# Shaping a minibinder against dTDP-4-dehydrorhamnose 3,5-epimerase

The target is a dTDP-4-dehydrorhamnose 3,5-epimerase from candidate-phylum bacteria, possibly one domain of it: MDFRPTPLPGVMVIAPRRFDDARGFFMETYHAGKFAAAGLTPRFVQFNHARSVQHTLRGLHFQFPNPQAKLVRCLTGRVFDVTVDLRRGAATYGRWFGLELSADNGLELFIPEGFAHGYLVLSDTADVEYAVNSLYEPKGQLGIAWNDPDVAVAWPAAAPLLSTKDQLLPRLRDLDNPFAGWDEKAGRSGG

The starting design is an 84-residue minibinder: SEELAEKYGVFSEKQLENLWDSIKQMPQKSEKEMKNMLRIALRNLIENSSGGNLSEEEKEKIVKAKTKILLEKWEKAKKEAKKQ

Structure prediction before any mutation:
């Protein structure tokens, strides 16, 4: 199991080892000991599965007041998976990182609390599974616009398919940002 | 800002840096697949910007030039990683 840092601090690409034989393969997609040795100690409490058709774009989502870390993998097909740093005060605030996740590459993305997450389906269909460390809360589902011109995610699609809710998400500049809680002056945010 | 994007053309230095950081993590793609991805992604960056008064011909010329530059850089990085 290989753990690769990204330019977004705390966001990790994970490459599980695949053990092939004549029957197929076996992969450890999560292992608490190996994650802890890499400095990752998530307490996953819920797993979600979504199947989507080509060009579907889901995101860019986060949950608050009970924010989530996520471990994301693609079980079938291919997606362009994106994370955006929402942590005001971080050097990477408003920056994004994108990666293709697929059944073929077996890659996973670990996303800490304080990031928005989304993906674009590239194949005819895709199955995405993600583990979270806080239970899903419908009233806490928030996000930023997929096409925010300040964030400027380079989505490889001309006309993505979005839900009505995702089409109406605010720009980052207009977000009442709950992850603005750290102050470099050693003070504490009131917000 | 819109002003900075217009001053430096349709792509800011940050936009190109973010794109590079992502594609350097995709050495598994073929050259053809990466070229097509870059063309689409760079076109979307132009269309989502308020880069203003560019003709379709100018947009296409810019996208082709930037695709070539990024693709060459990506192929070089892929070859250097293979030597390690």
């Amino acid at each position: 199991m290989d753990f690769r840092p990204t330019p977004l601090p705390g966001v990790m690409v994970i490459a599980p080892r695949r053990f092939d034989d004549a029957r197929g393969f076996f992969m450890e997609t999560y292992h608490a000991g190996k994650f802890a040795a890499a400095g990752l100690t998530p307490r996953f409490v819920q797993f979600n599965h979504a199947r989507s058709v080509q060009h579907t774009l889901r995101g860019l989502h986060f949950q608050f007041p009970n924010p989530q870390a996520k471990l994301v993998r693609c079980l079938t097909g291919r997606v362009f998976d994106v994370t955006v740093d929402l942590r005001r005060g971080a050097a990477t605030y408003g920056r994004w990182f994108g990666l293709e996740l697929s059944a073929d590459n077996g890659l996973e993305l670990f996303i800490p609390e304080g990031f928005a997450h989304g993906y674009l389906v590239l194949s005819d269909t895709a199955d995405v599974e993600y583990a979270v460390n806080s239970l899903y809360e419908p009233k806490g589902q928030l996000g930023i616009a997929w096409n925010d011109p300040d964030v400027a995610v380079a989505w490889p699609a001309a006309a993505p398919l979005l839900s009505t809710k995702d089409q109406l998400l605010p720009r980052l500049r207009d977000l009442d940002n709950p992850f603005a809680g750290w102050d470099e002056k050693a003070g504490r945010s009131g917000g | 800002s819109e002003e900075l994007a217009e001053k430096y053309g349709v792509f800011s230095e940050k936009q190109l840096e973010n794109l590079w950081d992502s594609i350097k993590q995709m050495p598994q793609k073929s050259e053809k697949e990466m070229k097509n991805m870059l063309r689409i992604a760079l076109r979307n960056l132009i269309e989502n910007s308020s880069g203003g008064n560019l003709s379709e011909e100018e947009k296409e010329k810019i996208v082709k030039a930037k695709t070539k530059i990024l693709l060459e850089k990506w192929e070089k990085a892929k070859k250097e990683a293979k030597k390690q």

The binder's second helix lies along a target strand running from Gly94 to Glu100, and also reaches the target's Pro7. Its third helix covers the target's Phe80 and a largely nonpolar loop stretch from Ala152 to Ala157.

Every structure and binding effect here is computed, not measured. Each step changes the best design so far, the incumbent, and is compared with it.

## Step 1: Gln15 to Val and Asn48 to Ser

The predicted effect of Gln15 to Val with Asn48 to Ser is neutral. On the binder's second helix, Val15 meets the target's Ala152 as glutamine did. On the third, Ser48 grazes the target's Asn147 and Pro149 like its predecessor, and now brushes Arg171. The interface hardly differs, and neither change is kept.

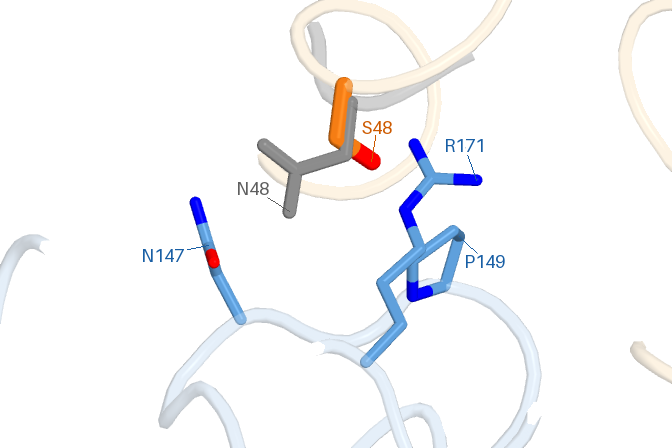
Asn48 to Ser near the target's Asn147, Pro149 and Arg171, with the old binder laid onto the new pose; close-ups show the old side chain gray, the new one orange and target residues blue. Each close-up shows one of several predicted models, with close polar atoms joined by dashes; a bond that most other predictions lack is treated as absent in the text.

## Step 2: Glu17 to Asp and Asn18 to Ile

Changing Glu17 to Asp and Asn18 to Ile hurts predicted binding, and the variant cannot be placed reliably on the target. Glu17 only skimmed the target's Arg95, whereas Asn18 rested against Trp96. Isoleucine branches close to the backbone and may fit poorly there, but this pair cannot separate the two changes. Both are dropped.

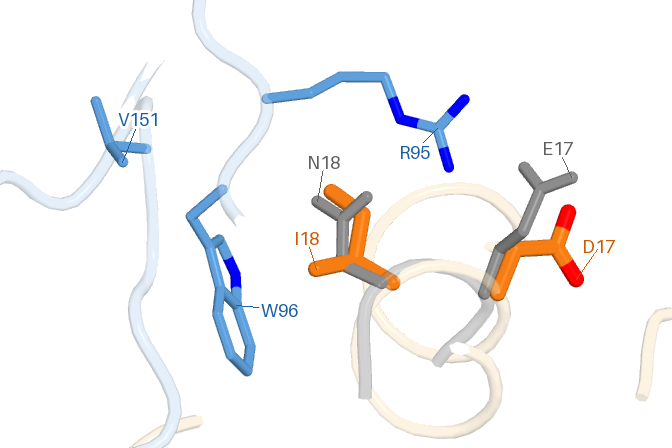
Asn18 to Ile and Glu17 to Asp, with the target's Arg95, Trp96 and Val151.

## Step 3: Ser22 to Leu

For the Ser22 to Leu variant, modelled binding weakens, with no dependable pose. The binder's Ser22 nestles against the target's Trp96 and Gly98 and hydrogen-bonds to the Gly98 backbone. Leucine cannot make that bond and is probably too big for a spot where helix and strand come so close. Serine stays.

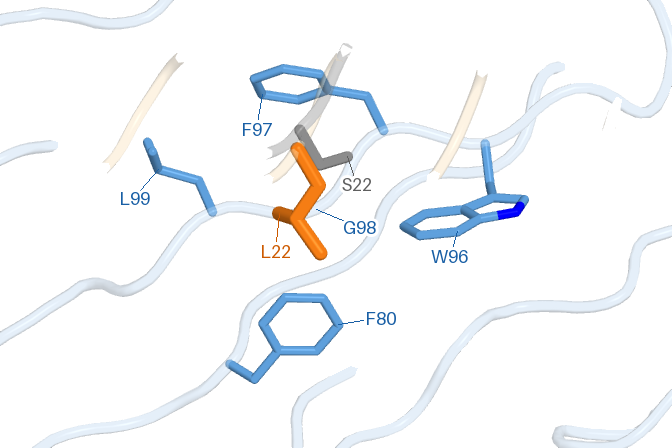
Ser22 to Leu, laid onto the earlier pose, beside the target's Trp96, Phe97 and Gly98.

## Step 4: Leu45 to Tyr

Leu45 to Tyr comes out as unfavorable for predicted binding, and its placement is uncertain. On the binder's third helix, Leu45 covers the target's Ala152 and Ala154. Those small nonpolar side chains suit leucine, while a long, rigid ring with a polar tip may not settle between the two proteins. Leucine stays.

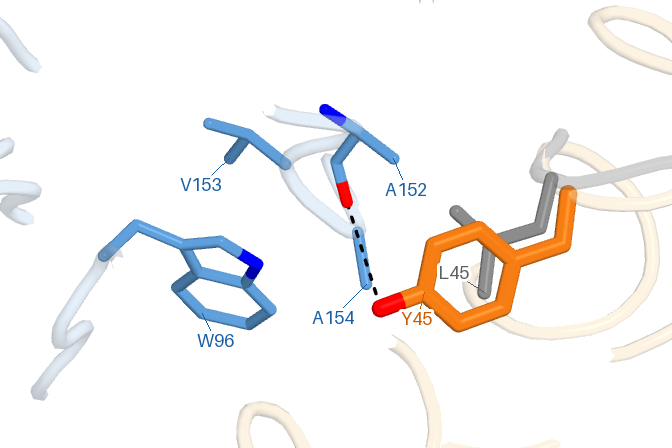
Leu45 to Tyr, with the target's Trp96, Ala152, Val153 and Ala154.

## Step 5: Asn18 to Phe and Ile40 to Thr

The computed verdict on Asn18 to Phe with Ile40 to Thr is that binding holds steady. Phe18 keeps the contact with the target's Trp96 and adds Arg95. Thr40 meets the target's Pro156 and Ala157 as isoleucine did, and the binder's Met37 gains Pro156.

Position 18 can evidently hold a large nonpolar group, so size alone is unlikely to explain step 2. A gain at one position could be masking a loss at the other, and neither change is kept.

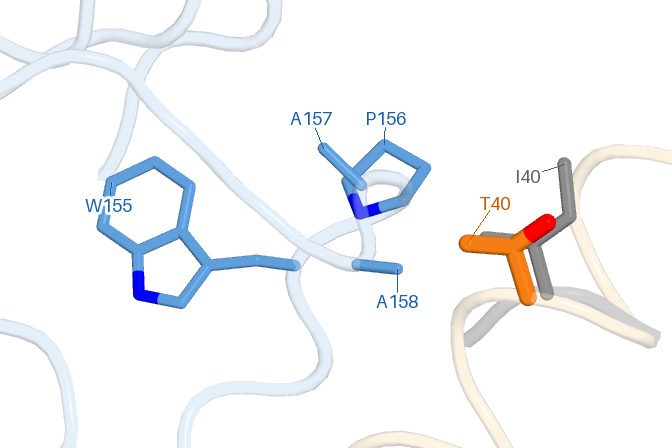
Ile40 to Thr beside the target's Trp155, Pro156 and Ala157.

## Step 6: Ile40 to Leu

The predicted effect of Ile40 to Leu is a large improvement. Leu40 stays against the target's Pro156 but gives up Ala157. Elsewhere, the binder's Leu19 reaches Trp96 and its Met37 reaches Pro156, while Asn44 trades its hydrogen bond to the Trp155 backbone for close contact with that residue.

These shifts do not fully explain so large a gain. Unlike isoleucine and threonine, leucine is unbranched at its first side-chain carbon, which suits helices and may let this one seat better. The variant becomes the incumbent.

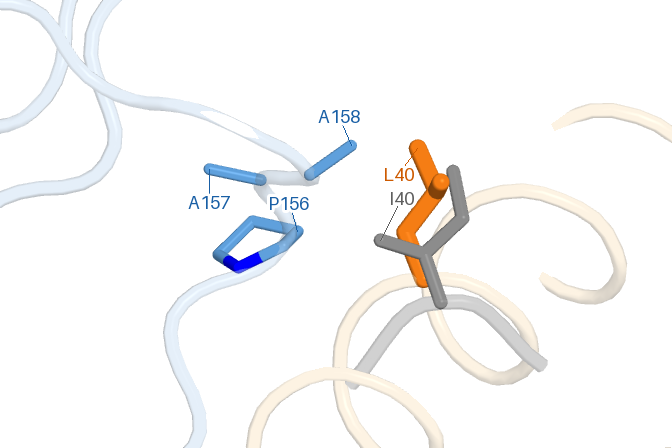
Ile40 to Leu beside the target's Pro156, Ala157 and Ala158.

## Step 7: Lys29 to Asp and Asn44 to Trp

Changing Lys29 to Asp and Asn44 to Trp badly hurts predicted binding and leaves no trustworthy pose. Lys29, in the loop between the binder's two contact helices, formed a salt bridge with the target's Glu100 while sitting near the like-charged Arg78. Aspartate would reverse both relationships. Asn44 lay against the target's Trp155, where tryptophan may be too bulky. Either change could be responsible, and both are dropped.

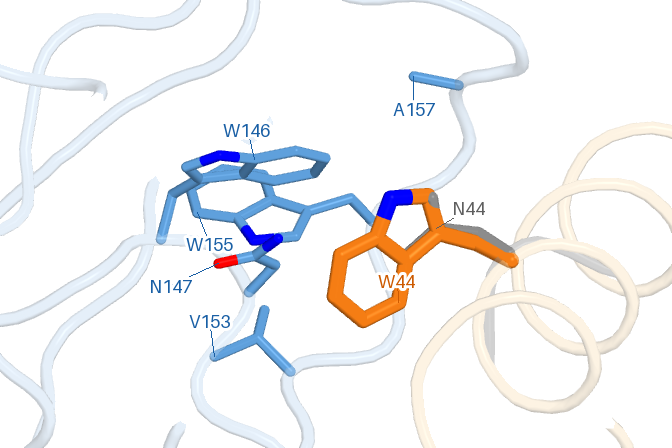
Asn44 to Trp, laid onto the earlier pose, among the target's Trp146, Val153, Trp155 and Ala157.

## Step 8: Asn53 to Gly

For the Asn53 to Gly variant, modelled binding stays about level. Neither residue makes a lasting contact with the target from this binder loop. The binder's Leu19 slips off the target's Trp96 at no clear cost, suggesting that this contact was not the main source of the gain in step 6. Asparagine stays.

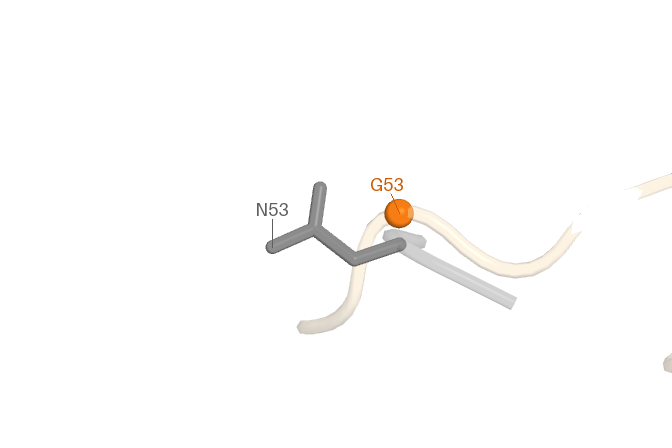
Asn53 to Gly, with no target residue close enough to be drawn.

## Step 9: Ala41 to Leu

Ala41 to Leu registers as strongly unfavorable for predicted binding, with no reliable placement. The binder's Ala41 sits against the target's Ala154 and Pro156. A methyl group seems to be about all that fits, and leucine would likely push the third helix off the loop. The residue that helps at position 40 is rejected one position along.

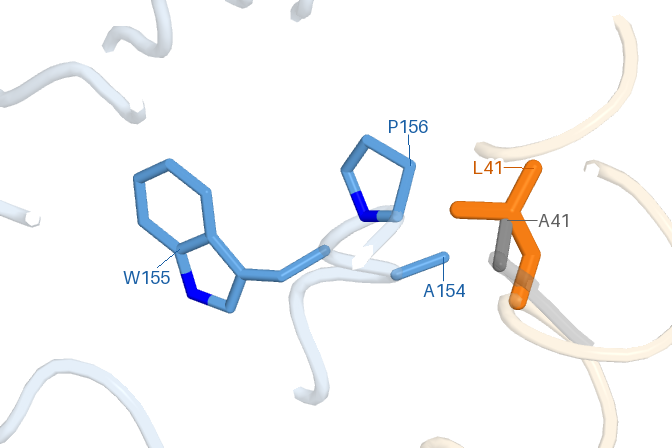
Ala41 to Leu against the target's Ala154, Trp155 and Pro156.

## Step 10: Lys14 to Arg and Gln25 to Phe

The computed verdict on Lys14 to Arg with Gln25 to Phe is improved binding. Gln25 met only the target's Phe97, but Phe25 spreads across Thr6, Pro7, Val13 and Phe97, a mostly nonpolar patch well suited to an aromatic ring.

Lys14 leaned on the target's Arg95. Arg14 remains near that positive charge but hydrogen-bonds to the Gly94 backbone. The binder's Asn18 also moves its hydrogen bond from Arg95 to the Trp96 backbone. Either change could supply the gain, and both join the incumbent.

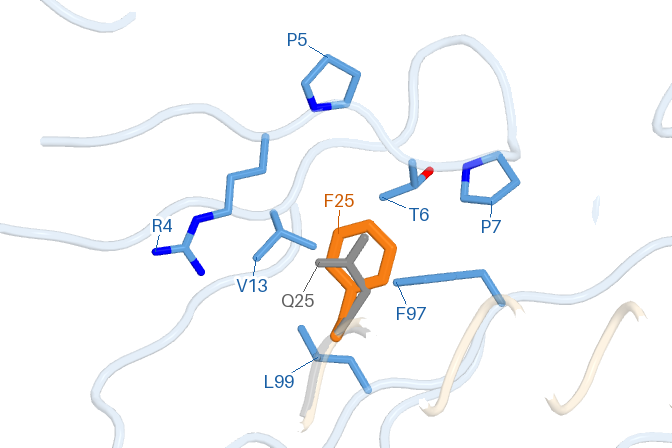
Gln25 to Phe among the target's Thr6, Pro7, Val13 and Phe97.

## Step 11: Met37 to Phe

The predicted effect of Met37 to Phe is neutral. From the binder's third helix, both side chains touch the target's Phe80 and Pro156. This nonpolar spot appears to accept a flexible chain or a ring about equally, so methionine stays.

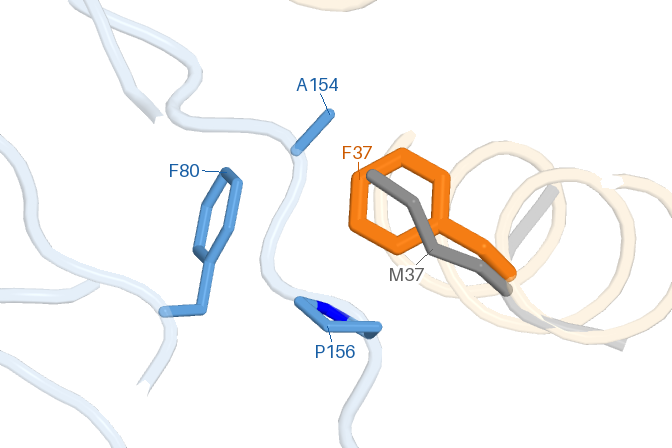
Met37 to Phe, with the target's Phe80, Ala154 and Pro156.

## Step 12: Ser22 to Phe and Phe25 to Tyr

Changing Ser22 to Phe and Phe25 to Tyr sharply hurts predicted binding, and no convincing pose emerges. Phe22 removes the hydroxyl that bonded to the target's Gly98 backbone and adds bulk where leucine alone was already harmful, making it the likelier cause. Tyr25 would bring a hydroxyl to the patch around the target's Val13 and Phe97, but its own effect is unknown. Both are dropped.

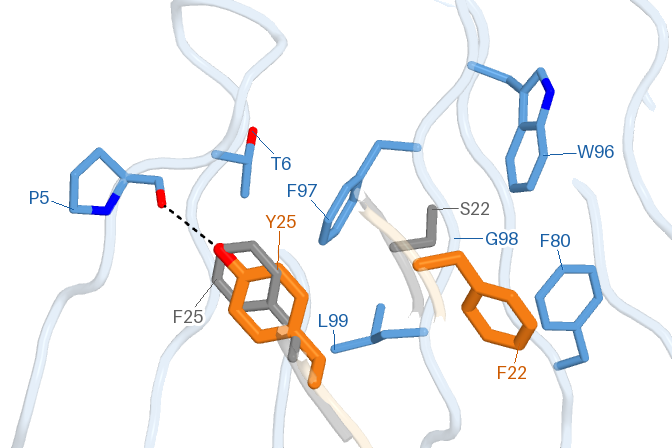
Phe25 to Tyr and Ser22 to Phe, with the target's Thr6, Trp96, Phe97 and Gly98.

## Step 13: Lys29 to Leu and Met37 to Phe

For the variant with Lys29 to Leu and Met37 to Phe, modelled binding grows stronger. Leu29 only brushes the target's Glu100, losing the salt bridge but also the repulsion from Arg78. Phe37 keeps methionine's contacts with Phe80 and Pro156, while the binder's Met26 lets go of Phe80.

Phe37 alone was neutral on this same incumbent, so the gain points to Leu29, by itself or in partnership with the ring. A neutral side chain may do best between opposite target charges, since either charge would be repelled by one neighbor. Both changes are carried forward.

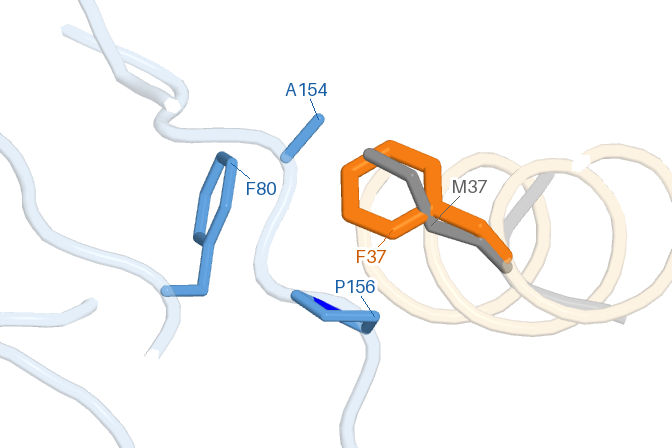
Met37 to Phe near the target's Phe80, Ala154 and Pro156.

## Step 14: Asn44 to Thr

Asn44 to Thr comes out as making no clear difference to predicted binding. In the current incumbent, Asn44 both touches the target's Trp155 and hydrogen-bonds to its backbone. Thr44 does the same and adds a bond to the Ala157 backbone, while the binder's Ser49 loses contact with Pro149. Either compact polar residue seems to serve, and asparagine stays.

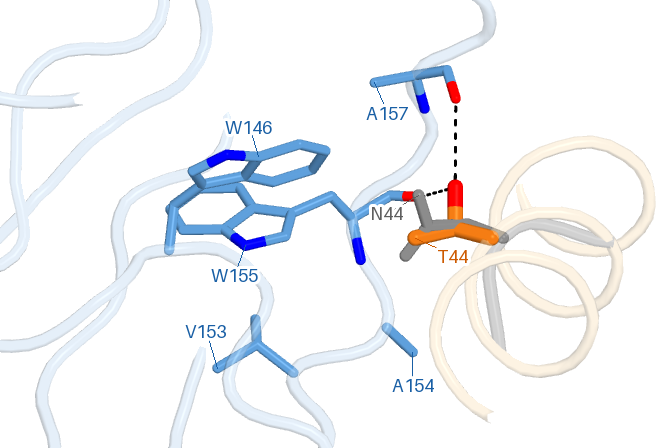
Asn44 to Thr beside the target's Trp146, Trp155 and Ala157.

## Step 15: Glu17 to Asp and Asn44 to Thr

The computed verdict on Glu17 to Asp with Asn44 to Thr is that binding holds steady. Thr44 repeats its backbone bonds, the binder's Ser49 again leaves Pro149, and its Leu19 regains Trp96. Glu17 had no stable target contact, and Asp17 merely skims Arg95. Aspartate's harmlessness here makes Ile18 the likelier cause of the loss in step 2, although the surrounding design differs. Neither change is kept.

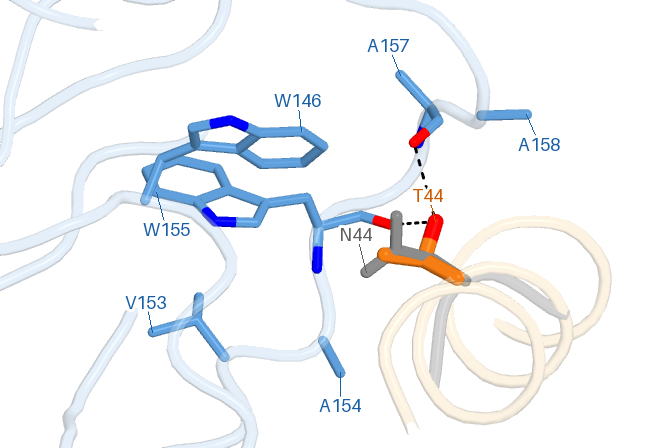
Asn44 to Thr, with the target's Val153, Trp155, Ala157 and Ala158.

## What this target wants from a binder

The best design overall comes from step 13: SEELAEKYGVFSERQLENLWDSIKFMPQLSEKEMKNFLRLALRNLIENSSGGNLSEEEKEKIVKAKTKILLEKWEKAKKEAKKQ

It carries Arg14, Phe25, Leu29, Phe37 and Leu40. Its interface is modelled with confidence, and its predicted binding is far better than the starting design's.

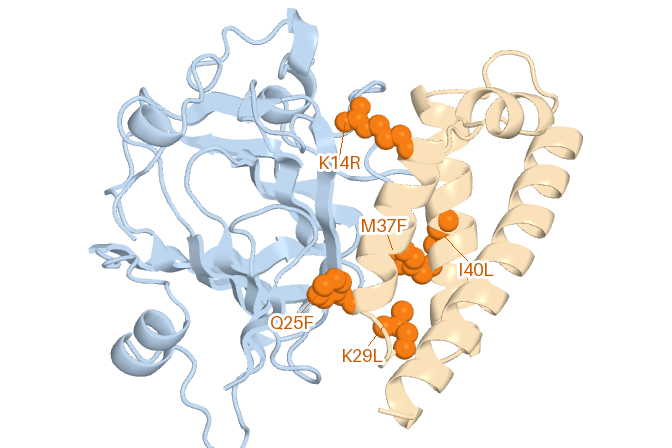
The final complex, with the target pale blue, the binder pale orange and side chains that differ from the start as orange spheres.

Along the target's strand, the predictions favor a small hydrogen-bonding residue at binder position 22, where serine reaches the Gly98 backbone. Asn18 rests against Trp96. Phe25 over the Pro7, Val13 and Phe97 patch and Arg14 at the Gly94 backbone are favored as a pair. Between the target's Arg78 and Glu100, uncharged Leu29 is preferred to lysine, at least alongside Phe37.

Along the target's loop, the predictions favor closely fitted nonpolar side chains: Leu40 against Pro156, the clearest single gain, with little Ala41 and mid-sized Leu45 over Ala154. Position 37 accepts methionine or phenylalanine against Phe80 and Pro156. Position 44 suits asparagine or threonine, both able to bond to the Trp155 backbone.

The main thing to avoid is extra bulk at binder positions 22, 41 and 45. Ile18, Asp29 and Trp44 are also suspect, though each appears only alongside another change. The modelled surface seems to welcome a larger group where there is nonpolar area left to cover, and to penalize one where the helices already lie close.